A nanobody against a UPF0102 protein, edit by edit

The surface covered by the nanobody comprised an arginine-bearing helix, the acidic loop after it, and a neighbouring strand. It belonged to UPF0102 protein JJ950_11425 from Hyphomicrobiales. All structures and effects here came from computed models and their comparison, not from measurement.

Target sequence: MADRQKAYRTGLQAEEIAARFLRSLGLEEIDRRARMAGGEIDLVVEDAETLVFVEVKARARLSDGVEAVSARQQSRIRAGLRAWLAAHDEDGARMASQNVRCDVVVVAPGHDPLHIPNAFSAAEDGGF

Starting nanobody: QVQLVESGGGLVQSGDSLRLSCTASGRTVRFVAMGWYRQAPGKRRELVADIILNNLAFYADSVKGRFTISRDNTKDTVYLQMNSLKPEDTAVYYCNAVAAGTGVEYWGKGTQVTVSS

Modelled complex:
């Protein structure tokens, strides 16, 4: 019980750290812990050209957060993306002006966040 | 009303290529995602490929490196280039699309792809 509450609070802190880090790179937060029919999206951030869906990993060490995204995690993220966009692109403005990508941010105590852009690149690389 | 119409299926030999296309017809609807699913006899319908907006594609592991999804937003058309086809790719291929705003999923009636050894 207590361990689950601590993990939940740690996850909230990690998302705030990730959001601040991404803002320093010019990516503004537009949604957080968005509950969709496929699951929950940790962060959605953007600039004028790019919509970025972010998976935030809180770990004891940065190296613990670099493992590949599993097929199940990819399926969850895909479903969330479809649902989020259906709800947030009614006018087609994003279709006309933005590309989409999926990033991972790993947060560990005592370290700057590790940013892995295009971490779900299996989707972008699947058409090699 | 909106209909998804698939084309490009057929009978081919192992190692051949096919290009599937799917075009939305009827009233204009904007789609935030379009994709392809398939169902072989006695199996569940499975994802083959999905493209989100214009550029972010997801692929089933079994087709990675052989199939390529692409989309022409000016025509509400999605394509599936299928290279190096194998007998296990034999299935009915269904087009799928998700409408902006409503989130309604549309499904095509399917097109048969048969790959002989």
């Amino acid at each position: 019980m207590a361990d689950r509450q601590k993990a939940y609070r740690t996850g909230l802190q990690a998302e705030e750290i990730a959001a601040r880090f991404l803002r320093s790179l010019g990516l503004e937060e537009i949604d957080r812990r968005a509950r969709m029919a496929g699951g929950e999206i940790d962060l959605v951030v953007e600039d004028a050209e790019t919509l970025v869906f972010v998976e935030v990993k809180a770990r004891a060490r940065l190296s613990d957060g670099v493992e590949a995204v599993s097929a199940r995690q990819q399926s969850r993220i895909r479903a969330g993306l479809r649902a989020w966009l259906a709800a947030h692109d009614e006018d087609g403005a994003r279709m006309a002006s933005q590309n989409v990508r999926c990033d991972v941010v790993v947060v560990a105590p005592g370290h700057d966040p590790l940013h892995i852009p295009n971490a779900f690149s299996a989707a972008e690389d699947g058409g090699f | 009303q909106v209909q998804l119409v698939e084309s490009g299926g057929g009978l081919v030999q192992s190692g051949d290529s096919l290009r599937l296309s799917c075009t939305a017809s009827g009233r204009t609807v904007r789609f935030v995602a379009m994709g392809w699913y398939r169902q072989a006899p006695g199996k569940r319908r499975e994802l083959v490929a999905d493209i989100i907006l214009n550029n972010l594609a997801f692929y089933a592991d079994s087709v990675k490196g052989r199939f390529t999804i692409s989309r022409d937003n000016t025509k509400d058309t999605v394509y599936l280039q299928m290279n190096s086809l194998k007998p296990e790719d034999t299935a009915v291929y269904y087009c799928n699309a998700v409408a902006a705003g409503t989130g309604v999923e549309y499904w095509g009636k399917g097109t048969q792809v048969t790959v002989s050894s």

Numbering runs sequentially along each chain, without an antibody scheme. Edits always name binder residues. Each mutant was built on and compared with the best design so far, called the reference.

The first mutant, L56S, replaced a CDR2 leucine that rested on the target's Val100 and Arg101. Its predicted interface was far worse than that of the starting design. No reliable pose emerged, suggesting that small, polar serine could not supply the nonpolar surface needed against this strand.

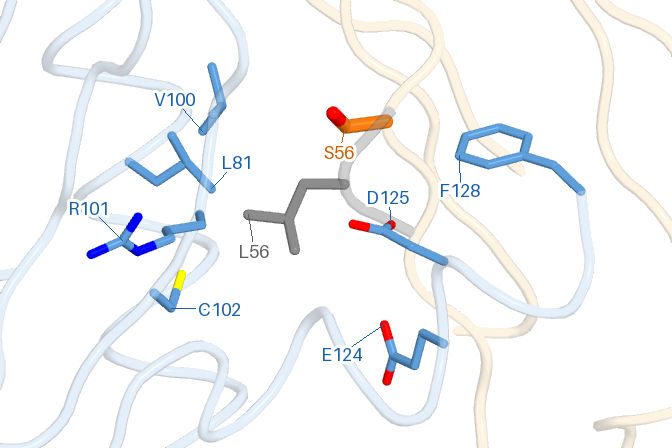
L56S near target Leu81, Val100, Arg101 and Cys102, with the old side chain gray, the new one orange and target residues blue. Only one of the repeated predictions is pictured each time, with dashes for its possible hydrogen bonds; some don't hold up in repeat predictions, and the text doesn't count them.

F31I changed a CDR1 phenylalanine that only grazed target Met95. Mutant and reference were predicted to bind about equally. Ile31 made no consistent contact, although binder Ile52 picked up target Leu81. The ring apparently contributed little, and the reference stayed.

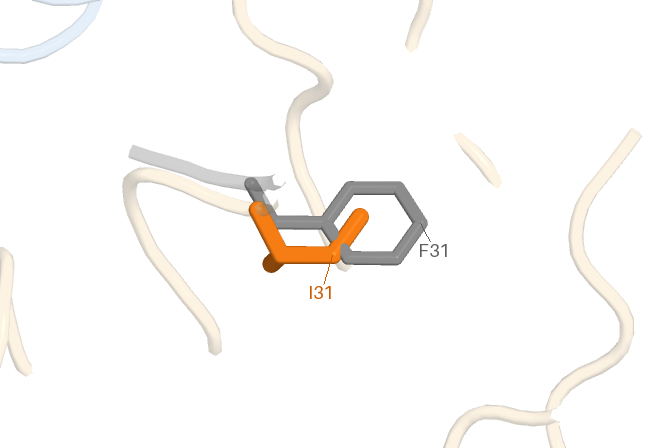
F31I, with no target residue near enough to draw.

V32L+L56R altered the CDR1 valine lying against target Leu85 and Ala86, and the leucine on target Val100 and Arg101. The binder's predicted hold became far weaker. The model found no convincing placement. A positive charge beside target Arg101 was a plausible cause, but so was crowding at position 32.

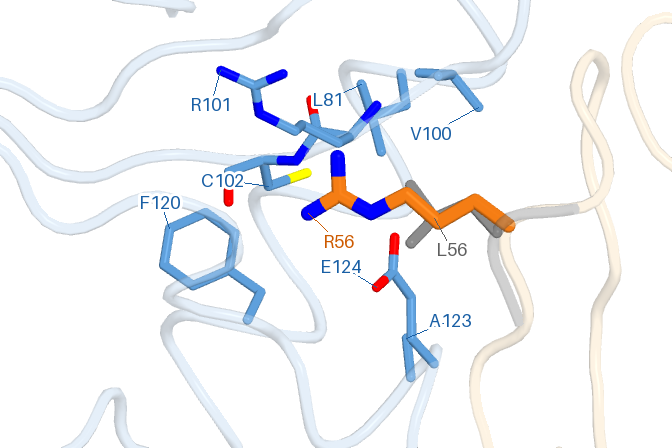
L56R, overlaid on the earlier design's pose, near target Val100, Arg101 and Cys102.

V98L+A100G changed two CDR3 residues at the fringe: Val98 brushed target Arg82 and Ala86, and Ala100 brushed target Ala86, Asp89 and Glu90. The modelled interface was better, and both edits entered the reference. Leu98 now packed against Arg82 and Ala86, Gly100 remained marginal, and binder Val32 reached target Asp89. The longer leucine probably filled space along the helix, while glycine may have eased the loop's fit; their shares could not be separated.

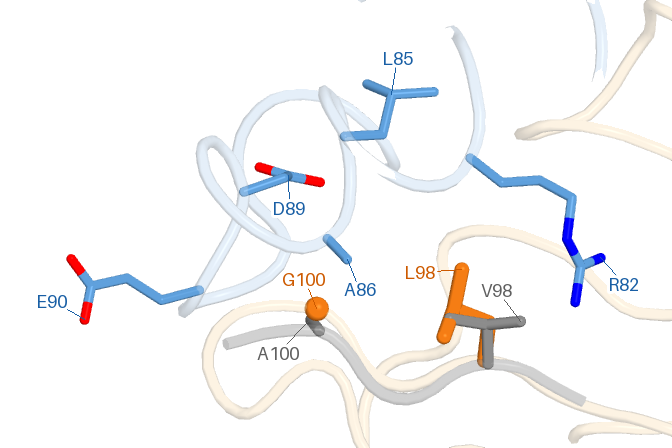
V98L+A100G beside target Arg82, Leu85, Ala86, Asp89 and Glu90.

N55W+G100T replaced a CDR2 asparagine, which touched target Asn99 and hydrogen-bonded to the target's Val100 backbone, along with the marginal CDR3 glycine. Against the reference, this mutant was predicted to bind far more weakly. Trp55 lay on Asn99 and Val100 without the hydrogen bond, and Thr100 stayed peripheral. Binder Leu56 slid from target Val100 to Cys102, and binder Val32 left target Asp89. Added bulk may have displaced either loop.

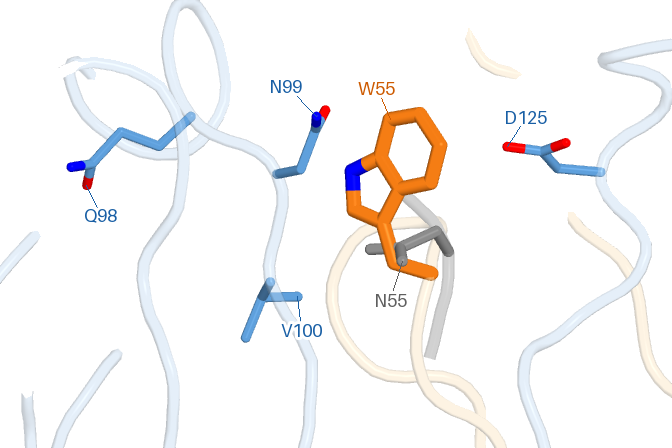
N55W near target Gln98, Asn99 and Val100.

V32W+L56I edited the valine then touching target Leu85 and Asp89, and the leucine on target Val100. The computed grip on the target was far weaker. No dependable pose was found. Tryptophan so close to the helix seemed likelier to disrupt the fit than a swap between leucine isomers, though this pair alone could not settle that.

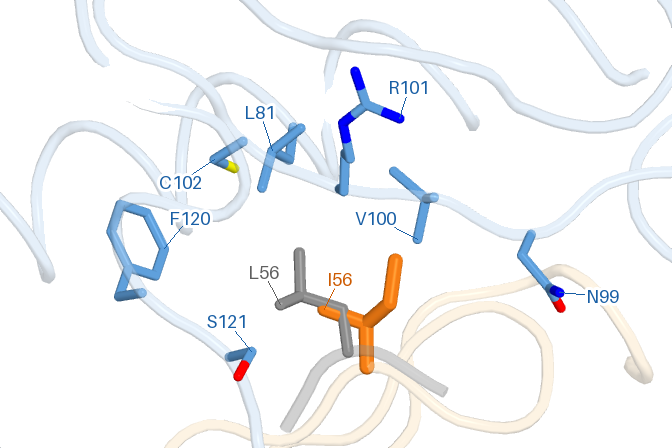
L56I, overlaid on the earlier design's pose, near target Leu81, Val100 and Cys102.

N55Y+G103S changed the asparagine bonded to the target's Val100 backbone and a CDR3 glycine that skimmed target Ala86. The predicted interface was worse than the reference's. Tyr55 touched Val100 but gave up the hydrogen bond and target Asn99, while Ser103 only skimmed target Ala86 and Ala87. Again a ring at position 55 seemed a poor fit, although serine could also have restricted CDR3.

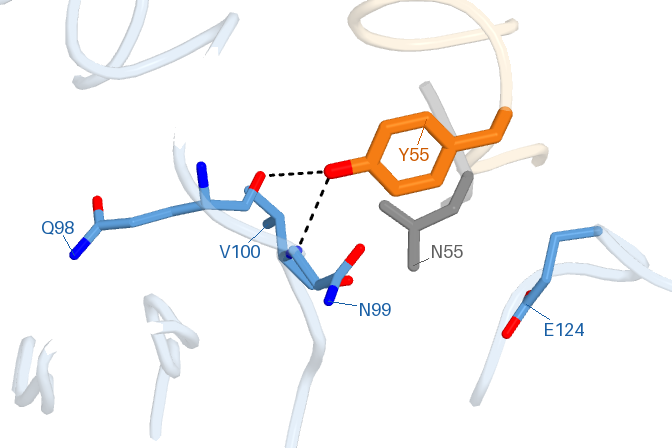
N55Y near target Gln98, Asn99 and Val100.

G101H+E105N altered two CDR3 contacts with the helix: Gly101 shared a backbone hydrogen bond with target Ala86, and Glu105 formed a salt bridge with target Arg82. The mutant was expected to bind more weakly than the reference. His101 lost the backbone bond, and Asn105 offered Arg82 only a neutral hydrogen bond. Glycine permits close approach and glutamate complements arginine's charge, so either loss could have mattered.

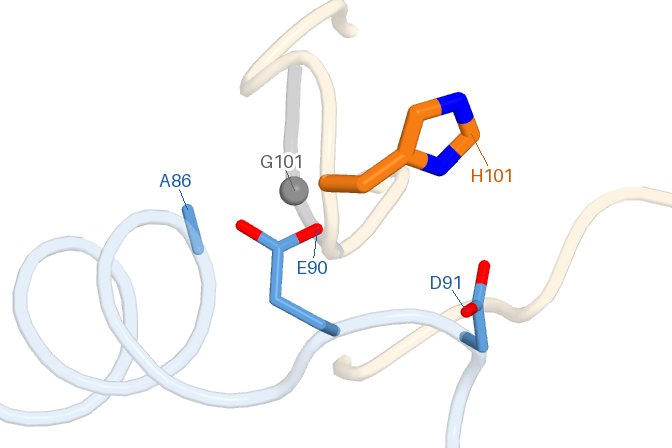
G101H near target Ala86, Glu90 and Asp91.

N55Q+A99D lengthened the asparagine at the target's Asn99 and Val100 and replaced a CDR3 alanine in faint contact with target Ala86. The modelled hold was far weaker. Gln55 kept the bond to the Val100 backbone, so that bond did not guarantee a good interface. Asp99 found no stable partner, and binder Leu98 and Gly101 both lost target Ala86. Aspartate near the acidic loop may have pushed CDR3 away, though glutamine could have contributed.

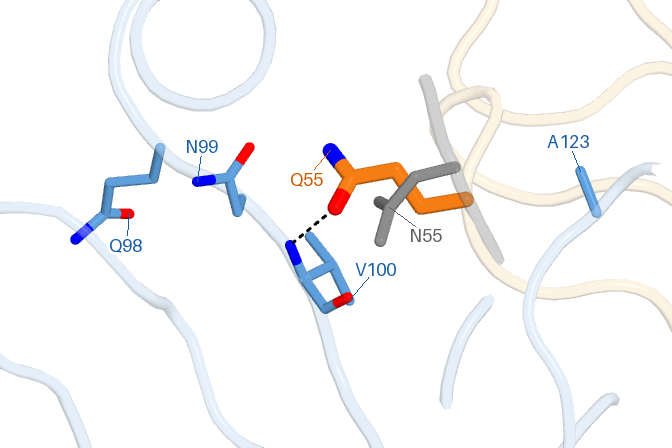
N55Q near target Gln98, Asn99 and Val100.

R30G+L56I removed a CDR1 arginine resting on target Gly92 and changed the leucine on target Val100. The predicted interface was about as good as that of the reference, which was kept. Gly30 had no lasting contact, Ile56 covered target Val100 and Arg101, and binder Phe58 gained target Gln74 and Ile77. Isoleucine was therefore tolerated, pointing to tryptophan as the trouble in V32W+L56I. Arg30 seemed dispensable, unless the two edits offset each other.

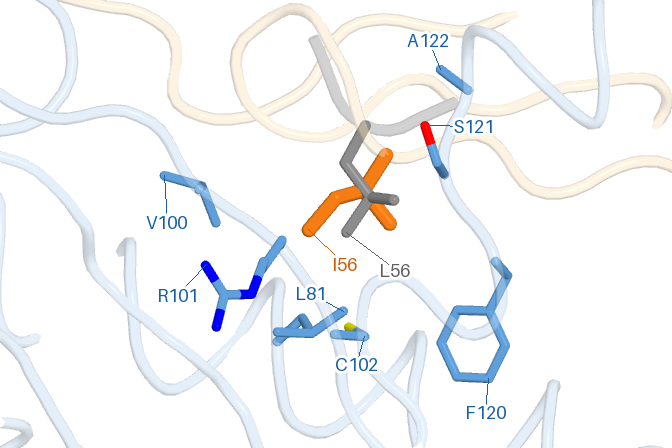
L56I near target Leu81, Val100, Arg101 and Cys102.

A33V+F58L changed a CDR1 alanine against target Arg82 and a CDR2 phenylalanine against target Arg78 and Leu81. Compared with the reference, predicted binding was far weaker. Val33 still met Arg82, but binder Ile52 no longer did. Leu58 kept Arg78 and exchanged Leu81 for target Phe128. Valine may have crowded the arginine, or leucine may have covered the helix less well than a broad ring.

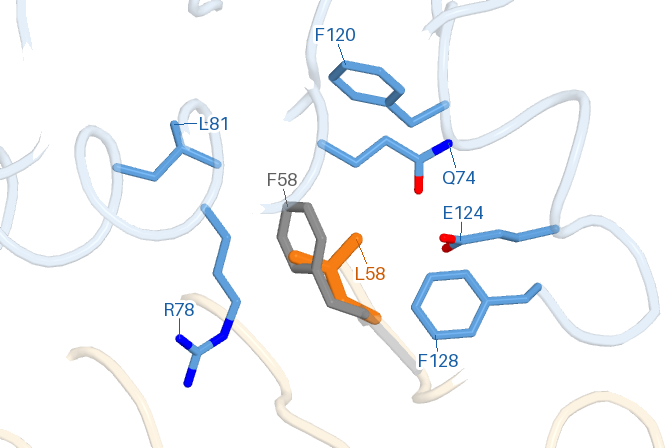
F58L near target Gln74, Arg78, Leu81 and Phe128.

N96D+G100N replaced a CDR3 asparagine hydrogen-bonded to target Arg82 and the glycine skirting the acidic loop. The binder's hold was computed to be weaker. Yet Asp96 formed a salt bridge with Arg82, and Asn100 bonded to the target's Asp89 backbone and touched its Met95; only the contact of binder Val32 with Asp89 disappeared. These contacts did not explain the decline. Possibly Arg82, already paired with binder Asp50 and Glu105, gained little from another acid.

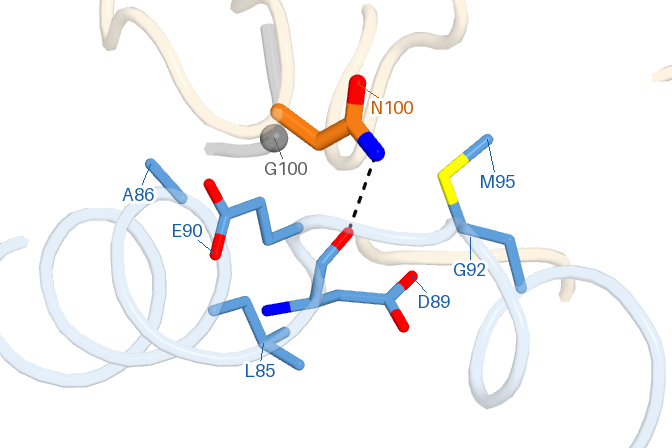
G100N near target Ala86, Asp89, Glu90 and Met95.

D50G+E105I removed those two acids: Asp50 in CDR2 bridged target Arg78 and Arg82, and Glu105 bridged Arg82. The modelled interface was far worse than the reference's. The binder had no trustworthy pose. Covering two arginines without their countercharges was the likely penalty, though neither acid's role was isolated.

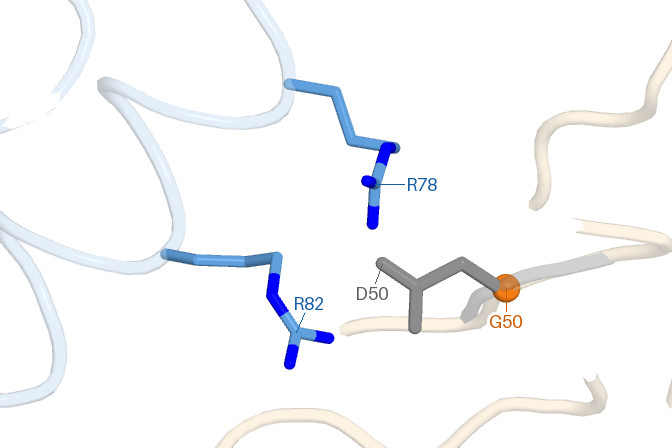
D50G, overlaid on the earlier design's pose, beside target Arg78 and Arg82.

R30H+L56I revisited the arginine on target Gly92 and the leucine on target Val100. This mutant was predicted to bind more tightly, and it became the reference with both edits. His30 hydrogen-bonded to the side chain and backbone of target Asp89 and lay against Asp91 and Gly92. Ile56 covered Val100 and Arg101, while binder Asn55 and Ala57 gained backbone bonds to target Ala122 and Phe120, respectively. Since R30G+L56I had made little difference, histidine appeared decisive in this setting, probably because its compact ring could donate hydrogen bonds within the acidic loop.

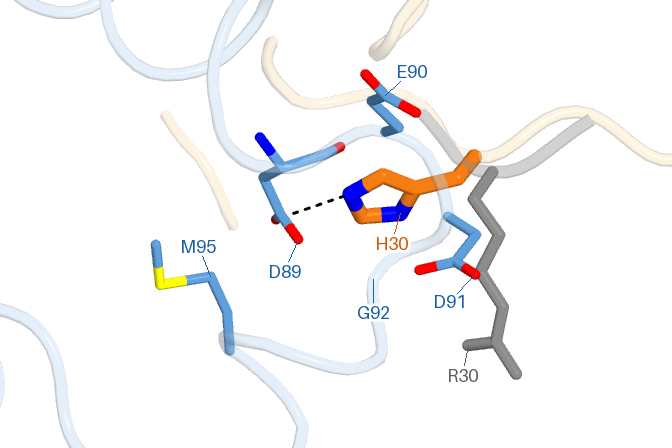
R30H beside target Asp89, Asp91, Gly92 and Met95.

L53G stripped the side chain from a CDR2 leucine lying on target Leu85 and Val100. The predicted hold was stronger, and the edit was carried forward. Gly53 only grazed Leu85 and Met95, but binder Val32 gained target Met95, binder Ile52 gained target Arg78, and binder Ile56 reached target Phe53. Binder Asn55 lost its bond to the Val100 backbone, evidently an affordable loss. Removing bulk, or adding backbone freedom, probably let the neighbours settle closer.

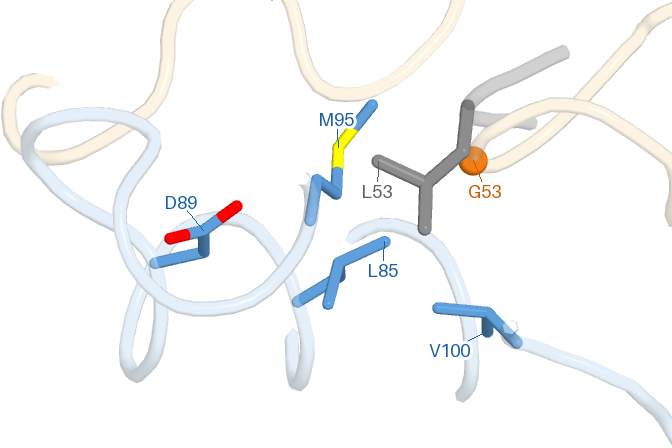
L53G near target Leu85, Asp89, Met95 and Val100.

Y59K+L98R changed a CDR2 tyrosine that brushed target Gln74 and Ala122, and the CDR3 leucine against target Arg82. Relative to the reference, binding was expected to be far weaker. No credible pose remained. Repulsion between the new arginine and Arg82 was a reasonable explanation, although the lysine was never tested separately.

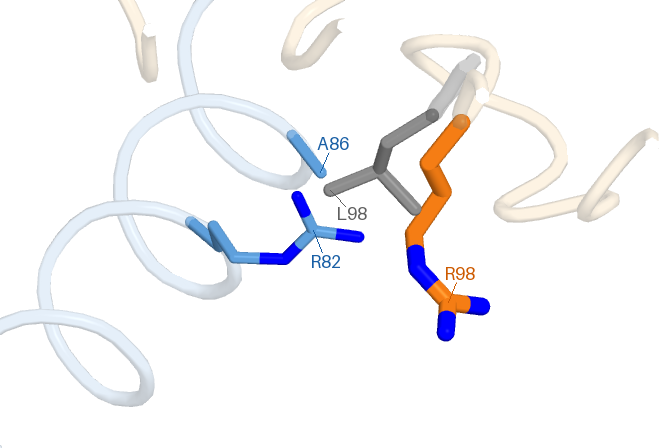
L98R, overlaid on the earlier design's pose, beside target Arg82 and Ala86.

The best design overall carried R30H+L53G+L56I+V98L+A100G. It was predicted to bind far better than the starting nanobody, with a confidently modelled interface.

Final nanobody: QVQLVESGGGLVQSGDSLRLSCTASGRTVHFVAMGWYRQAPGKRRELVADIIGNNIAFYADSVKGRFTISRDNTKDTVYLQMNSLKPEDTAVYYCNALAGGTGVEYWGKGTQVTVSS

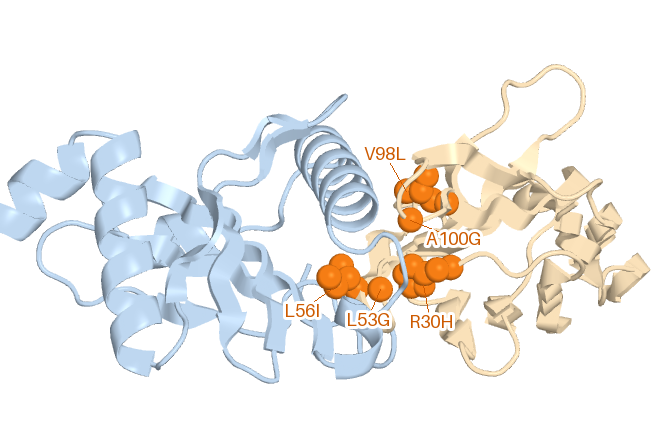
The final complex, with the target pale blue, the binder pale orange and side chains that differ from the start as orange spheres.

The predictions favored a binder that surrounded the target's Arg78 and Arg82 with acids at positions 50 and 105, hydrogen-bonding partners in Tyr37 and Asn96, and a leucine at 98. They favored nonpolar cover beside this charged centre: isoleucine or leucine at 56 against the target's Val100 strand, Ile52 and Phe58 over target Leu81, and compact Val32 and Ala33 against the helix. The target's acidic loop was best served by histidine at 30. Glycine suited position 53 and accompanied the best designs at 100 and 101, while backbone bonds to target Ala86, Phe120 and Ala122 completed the interface.

The predictions argued against serine at 56 and, less certainly because the edits came in pairs, against arginine at 56 or 98, larger residues at 32, 33 or 55, a smaller one at 58, extra acids at 96 or 99, and losing the acids at 50 and 105. Overall they favored matched charges and room for the loops to settle over simply adding contacts.